Side-chain replacements in a minibinder against an Oscillospiraceae Smr domain-containing protein

The starting design was a 71-residue minibinder that rested two helices against its target, an Smr domain-containing protein from Oscillospiraceae. Nothing was assayed; all structures and binding effects were model predictions.

Target sequence: MKAITRELNLELGRPTADEALRRLEAELEAARHMNTPLLKLIHGYGSSGKGGRIRTASRKYLLAQQEKGRIAAVVPGERFTIFDETTRRALQQYPHLRQDRDLERENMGVTFVFMRRF

Starting binder sequence: RERLSERERERERERERERNLKELARILKLYEKKVKKKVREKGLKVDEKKVERQKEKYAKIYFLLFFPDLQ

Predicted starting complex, target first:
């Protein structure tokens, strides 16, 4: 069975924000090529200061890619709730997300990237 | 014995429903707390009827997603 969600730990190896961003760029291109429908990014949010930089760089890059039409939707972990319309659509399209440990937890250290339109 | 297996499935579904109801209660409390905090930070009074209507809306959405057997 193919994995629907590709989980990427962008903090692994304690990279600089630039190093993490280059990995994200490569992984996003790989996801487009392989038709991976969904990525879950683990980037932190600043418990030591470094995770906040990776989060900021990653989310800025993802917003730009969404504006270019290269990704369909970006859901920050803090918006991964039934209060968010995009999240509700994602839960219908990808039922396994209903059991994701970060659902309804407002985890600012993760971001969900949807490669396919709903 | 199919009857015993079905009883075990029923108990599992009941436990899942109980967990989902508990989670829904938590989510609605969190929503209410955040809305009231944000309104009070702006120096405004909370419209309690609007908050309850929005909670009902989210509860219906949650039921559709997590309680398909009750549809």
């Amino acid at each position: 069975m193919k994995a629907i969600t590709r989980e990427l730990n962008l903090e692994l190896g304690r990279p600089t924000a630039d190093e993490a961003l280059r990995r994200l760029e490569a992984e996003l291109e790989a996801a487009r090529h392989m038709n991976t429908p969904l990525l879950k990014l683990i980037h932190g949010y600043g418990s030591s200061g470094k995770g906040g930089r990776i989060r900021t760089a990653s989310r800025k890059y993802l917003l730009a890619q969404q504006e270019k039409g290269r990704i369909a939707a970006v859901v920050p972990g803090e918006r991964f709730t039934i209060f968010d319309e995009t999240t509700r659509r994602a839960l219908q399209q990808y039922p396994h997300l209903r059991q994701d440990r970060d659902l309804e937890r407002e985890n600012m250290g993760v971001t969900f990237v949807f490669m396919r339109r709903f | 014995r199919e009857r015993l297996s079905e009883r075990e499935r029923e108990r599992e579904r009941e436990r899942e429903r109980e967990r989902n109801l508990k989670e829904l209660a938590r989510i609605l409390k969190l929503y209410e707390k955040k809305v009231k905090k944000k309104v009070r930070e702006k120096g405004l009074k909370v419209d309690e009827k609007k908050v309850e209507r929005q909670k009902e809306k989210y509860a219906k959405i949650y039921f559709l997603l997590f309680f398909p057997d009750l549809q």

On the binder's first helix, I27 and Y31 lay against target F83, while E23 and K34 formed salt bridges with target R105 and E106. Its second helix met target I82, F83, R88, L91, R98 and L103. Each step modified the best design so far, termed the parent. Below, replaced residues are the binder's and their contact partners are the target's.

Step 1 combined Y58W and L64F. Y58 had rested on F83, and L64 had no lasting contact. Bearing these replacements, the binder was predicted to bind more strongly, and it became the parent. W58 spanned I82 and F83, and F64 reached Q92. The larger rings probably covered more surface, although their contributions were not separated.

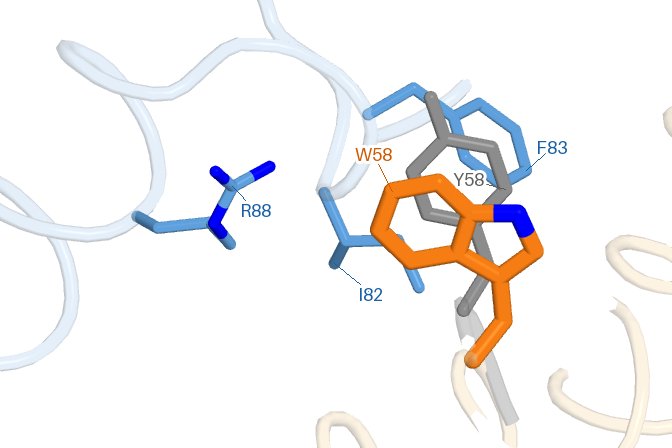
Y58W beside target I82, F83 and R88, with the old side chain gray, the new one orange and target residues blue. These views use one predicted model apiece and draw its polar contacts as dashes; the description keeps to bonds found in a majority of the models.

Step 2 paired K29R, at a position without steady contact, with F66M, whose phenylalanine lay against R98 and L103. The pair appeared to hurt predicted binding severely. No reliable bound arrangement emerged, so contacts could not explain the loss.

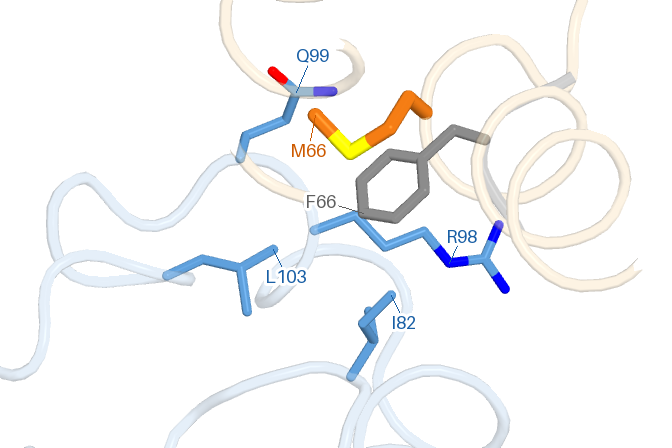
F66M with target I82, R98, Q99 and L103.

Step 3 introduced K34M and F64V. K34 had paired with E106, and F64 had touched Q92. Under these replacements, modelled binding was worse. M34 settled against F83, and V64 made no stable contact. The new nonpolar contact apparently did not make up for losing the salt bridge and the larger ring.

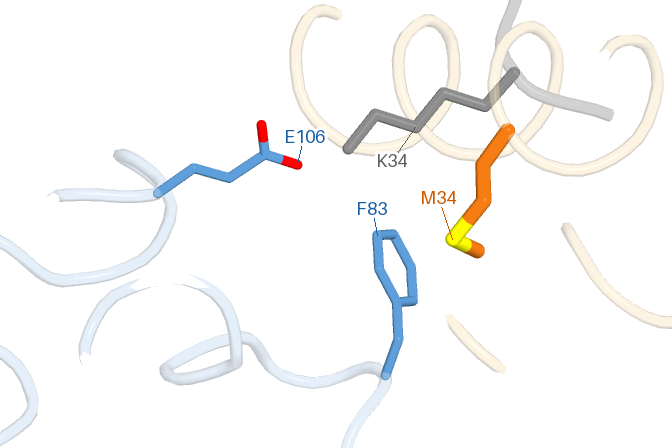
K34M with target F83 and E106.

Step 4 made Y31L and W58L. Both aromatic residues had contacted F83, and W58 also met I82. With this variant, binding was expected to fall far below the parent's. The binder could not be placed with confidence. Leucine preserves hydrophobicity but may have been too small to cover this patch.

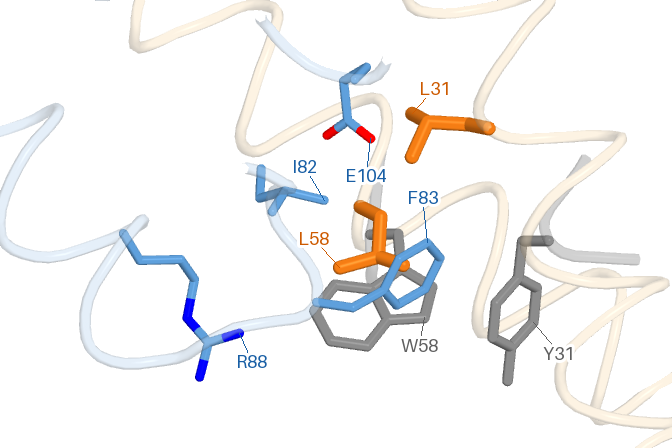
W58L and Y31L with target I82, F83, R88 and E104.

Step 5 tested F64Q, at the Q92 contact, and F66W, at the contact with R98 and L103. Evaluated together, they neither helped nor hurt predicted binding appreciably, and the parent was retained. W66 added I82 and L91 to its partners, while Q64 had none. Binder L65 gained Q92 and binder Y62 lost I82, so gains and losses may have cancelled.

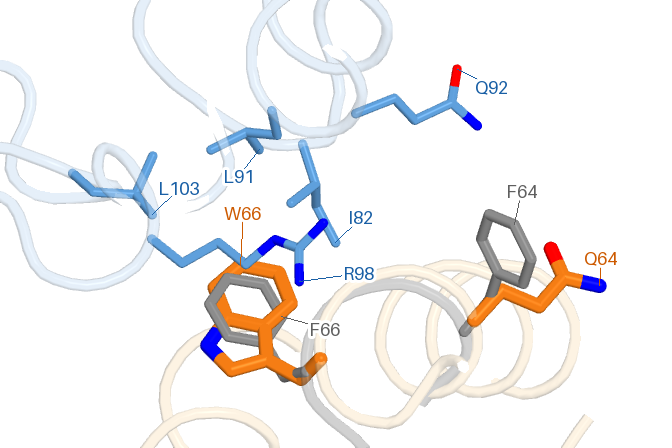
F66W and F64Q with target I82, L91, Q92, R98 and L103.

Step 6 brought in I27R and F66Y. I27 had nestled against I82, F83 and E104, and F66 against R98 and L103. The pair was predicted to hurt binding greatly, leaving no trustworthy pose. A long, charged arginine plausibly fitted poorly beside I82 and F83, though the added hydroxyl at position 66 could also have mattered.

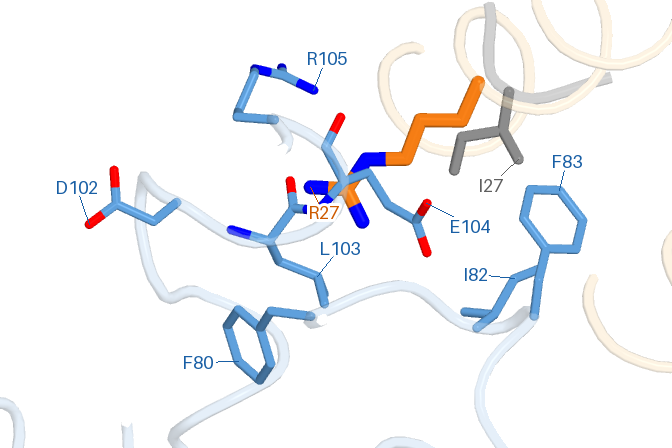
I27R, laid onto the parent's pose, with target F80, I82, F83, D102, L103, E104 and R105.

Step 7 combined K34P, at the salt bridge to E106, with F66W, beside R98 and L103. With both present, the binder was predicted to bind far less strongly, and its position was uncertain. Because W66 had been tolerated in step 5, proline was the likelier cause: it removes the charge and tends to break helices.

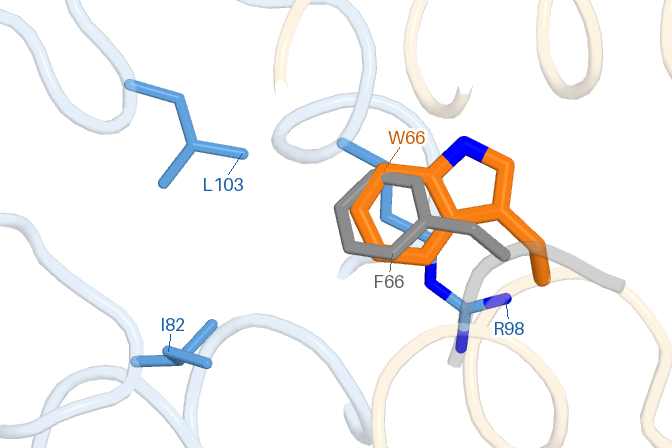
F66W with target I82, R98 and L103.

Step 8 paired E16S with Y62F. E16 had only grazed Q99, and Y62 had leaned on I82. These changes appeared to damage computed binding badly. No dependable complex was obtained, and the contacts left it unclear why such modest changes cost so much.

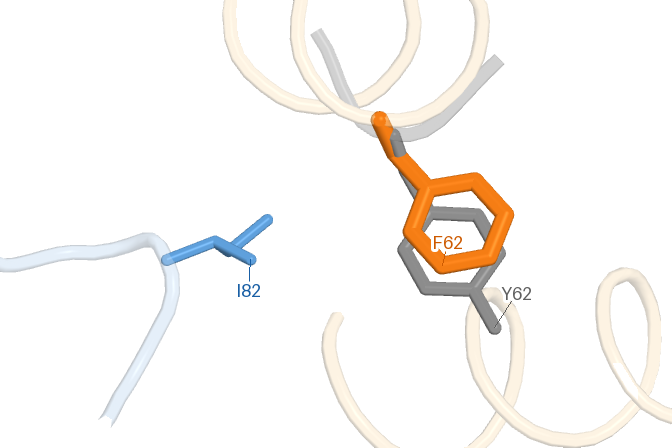
Y62F with target I82.

Step 9 introduced L30E, at a position with no persistent partner, and W58Y, at the contact with I82 and F83. Under this pair, predicted binding was worse. Y58 kept F83 but lost I82, consistent with an advantage for tryptophan's broader ring. E30 found no partner, and its charge may have been unwelcome near the acidic E104 and E106.

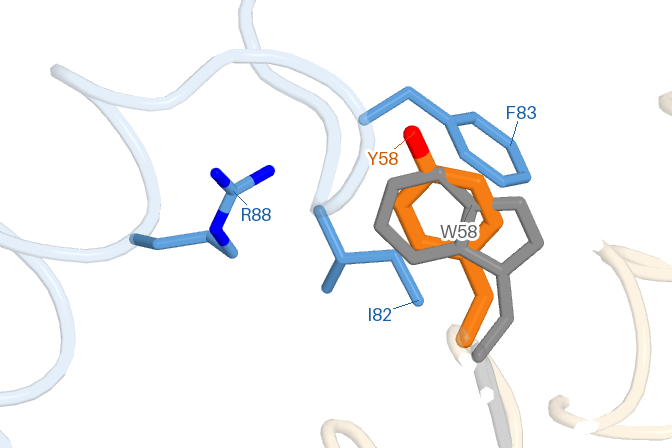
W58Y with target I82, F83 and R88.

Step 10 made V39L and F66M. V39 had no regular contact, whereas F66 lay on R98 and L103. Binding was expected to increase, and the variant became the parent. L39 made no steady contact, and M66 kept both partners. Elsewhere, binder W58 gained R88 and binder L65 gained I82 and R88, while binder I61, F64 and L65 lost R88, Q92 and L91, respectively. The second helix seemed to have reseated, but methionine alone could not be credited, particularly given step 2.

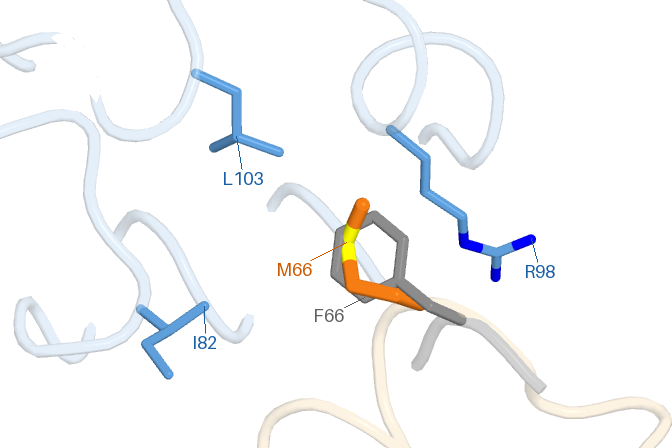
F66M with target I82, R98 and L103.

Step 11 tested I27T and P68I. I27 had contacted I82, F83 and E104, and P68, in a loop, had rested on R98. On evaluation, the pair sharply reduced predicted binding and gave no credible pose. Threonine may have been too small and polar, or the loop may have needed proline's rigidity.

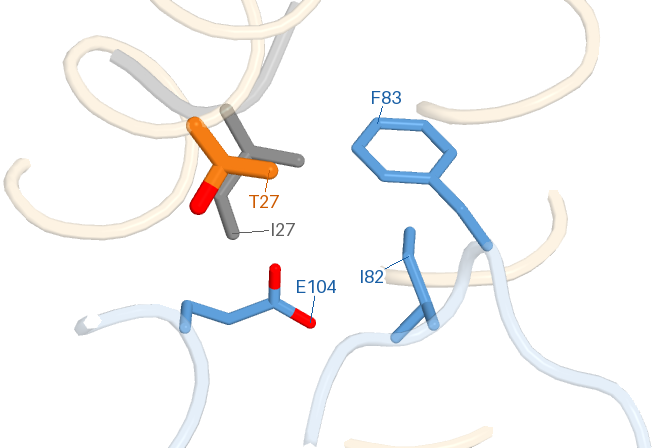
I27T with target I82, F83 and E104.

Step 12 involved I27V and Y31E. Both original residues had touched F83, with I27 also meeting I82 and E104. The changes were predicted to hurt binding heavily, and the model could not settle on a placement. Shortening one side chain and making the other acidic probably stripped nonpolar cover from F83.

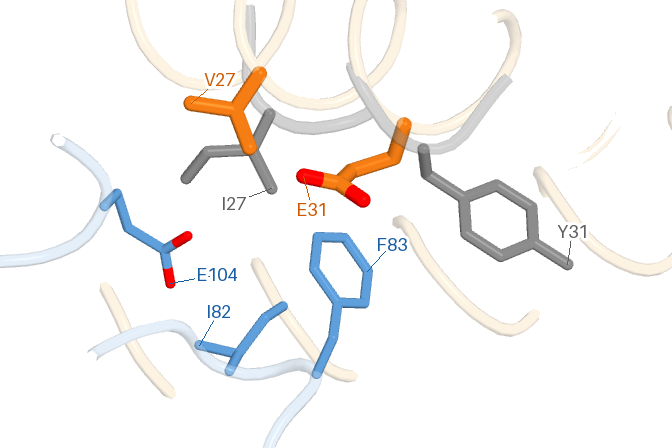
Y31E and I27V, laid onto the parent's pose, with target I82, F83 and E104.

Step 13 combined R26K and L65T. R26 had hydrogen-bonded to the backbone of E104, close to the like-charged R105. L65 had touched I82, R88 and Q92, with a backbone hydrogen bond to R98. Carrying both replacements, the binder was predicted to bind much less strongly. K26 held no contact. T65 kept R88 and the backbone bond and met L91, but lost Q92 and I82, and binder W58 also lost I82. Both the missing hydrogen bond and the exposure of I82 were plausible causes.

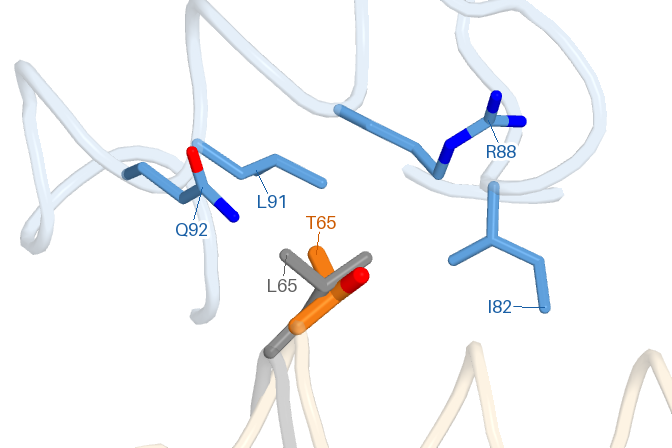
L65T with target I82, R88, L91 and Q92.

Step 14 paired Y62I with L65F. Both original residues had bordered I82, and L65 also engaged R88, Q92 and R98. The pair appeared highly detrimental to modelled binding, with no convincing bound structure. Both positions stayed nonpolar, suggesting that shape mattered around I82.

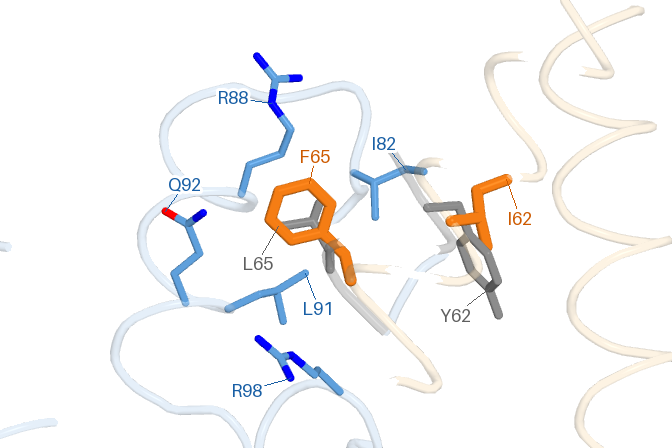
L65F and Y62I with target I82, R88, L91, Q92 and R98.

Step 15 introduced K29R and L30K at positions lacking stable contacts. Under these replacements, predicted binding was better, and the variant became the parent. R29 still had no partner, while K30 brushed E104 and E106. A favorable charge near these glutamates was a possible explanation, in keeping with step 9. This design contained both replacements from step 2, so their effect evidently depended on context.

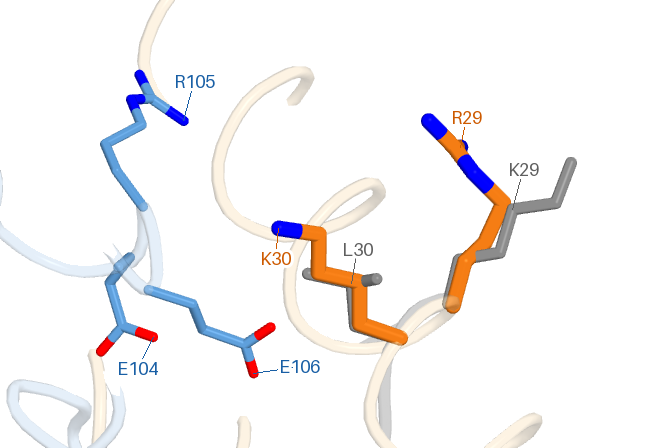
L30K and K29R with target E104, R105 and E106.

Step 16 made E41K and K42A, where neither residue had engaged the target. Binding was expected to stay about level, and the parent was kept. The new residues also made no lasting contact, which probably explained the tolerance.

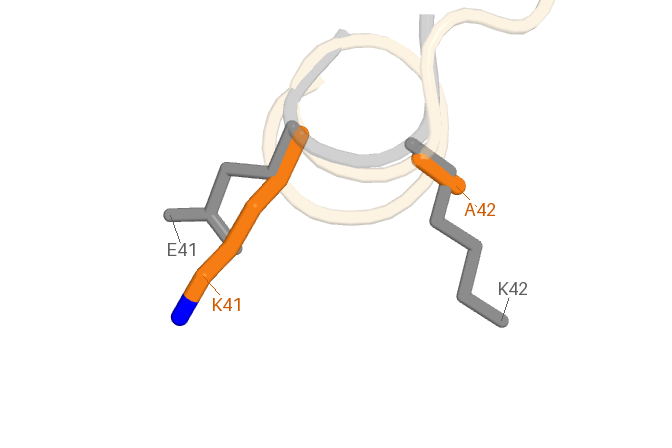
E41K and K42A, with no target residue near enough to be drawn.

Step 17 tested K30M and Y62F. K30 had lightly touched E104 and E106, and Y62 had rested on I82. When evaluated, the pair weakened predicted binding markedly. Yet M30 lay against E106, F62 kept I82, and binder R26 and I27 gained packing with E104 and I82, respectively. Packing therefore did not explain the loss. The lysine's charge or the tyrosine's hydroxyl may have mattered, the latter also having been removed in step 8.

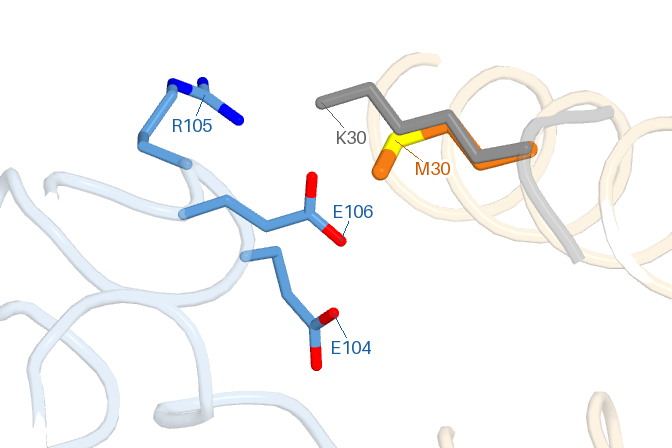
K30M with target E104, R105 and E106.

The best design overall came from step 15 and carried K29R, L30K, V39L, Y58W, L64F and F66M. Its interface was modelled with confidence, and its predicted binding was far better than at the start.

Final binder sequence: RERLSERERERERERERERNLKELARILRKYEKKVKKKLREKGLKVDEKKVERQKEKWAKIYFFLMFPDLQ

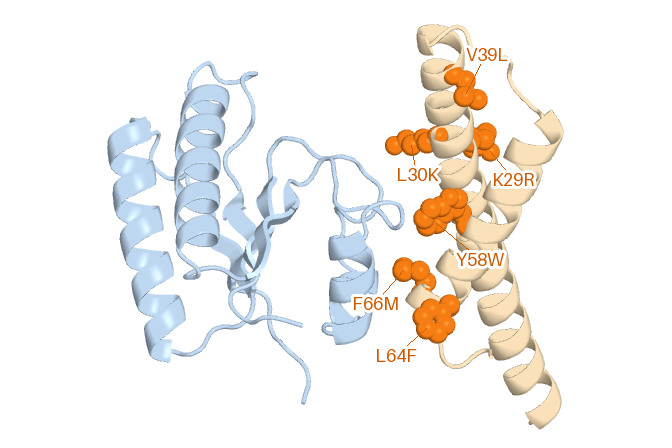
The final complex, with the target pale blue, the binder pale orange and side chains differing from the start as orange spheres.

Although paired replacements left individual contributions uncertain, the predictions favored close-fitting cover of target I82 and F83 by binder I27, Y31, W58, Y62 and L65. This meant aromatic rings at 31, 58 and 62 and branched aliphatic side chains at 27 and 65. Beside target R98 and L103, they favored a sizeable nonpolar residue at binder position 66, finally methionine, with P68 resting on R98. Along the target's E104–E106 loop, the preferred binder offered E23 to R105, R26 to the E104 backbone, and lysines at 30 and 34 to the glutamates. The predictions argued against smaller or polar residues over I82 and F83, removal of the Y62 hydroxyl, loss of positive charge near E106, and proline within the first helix.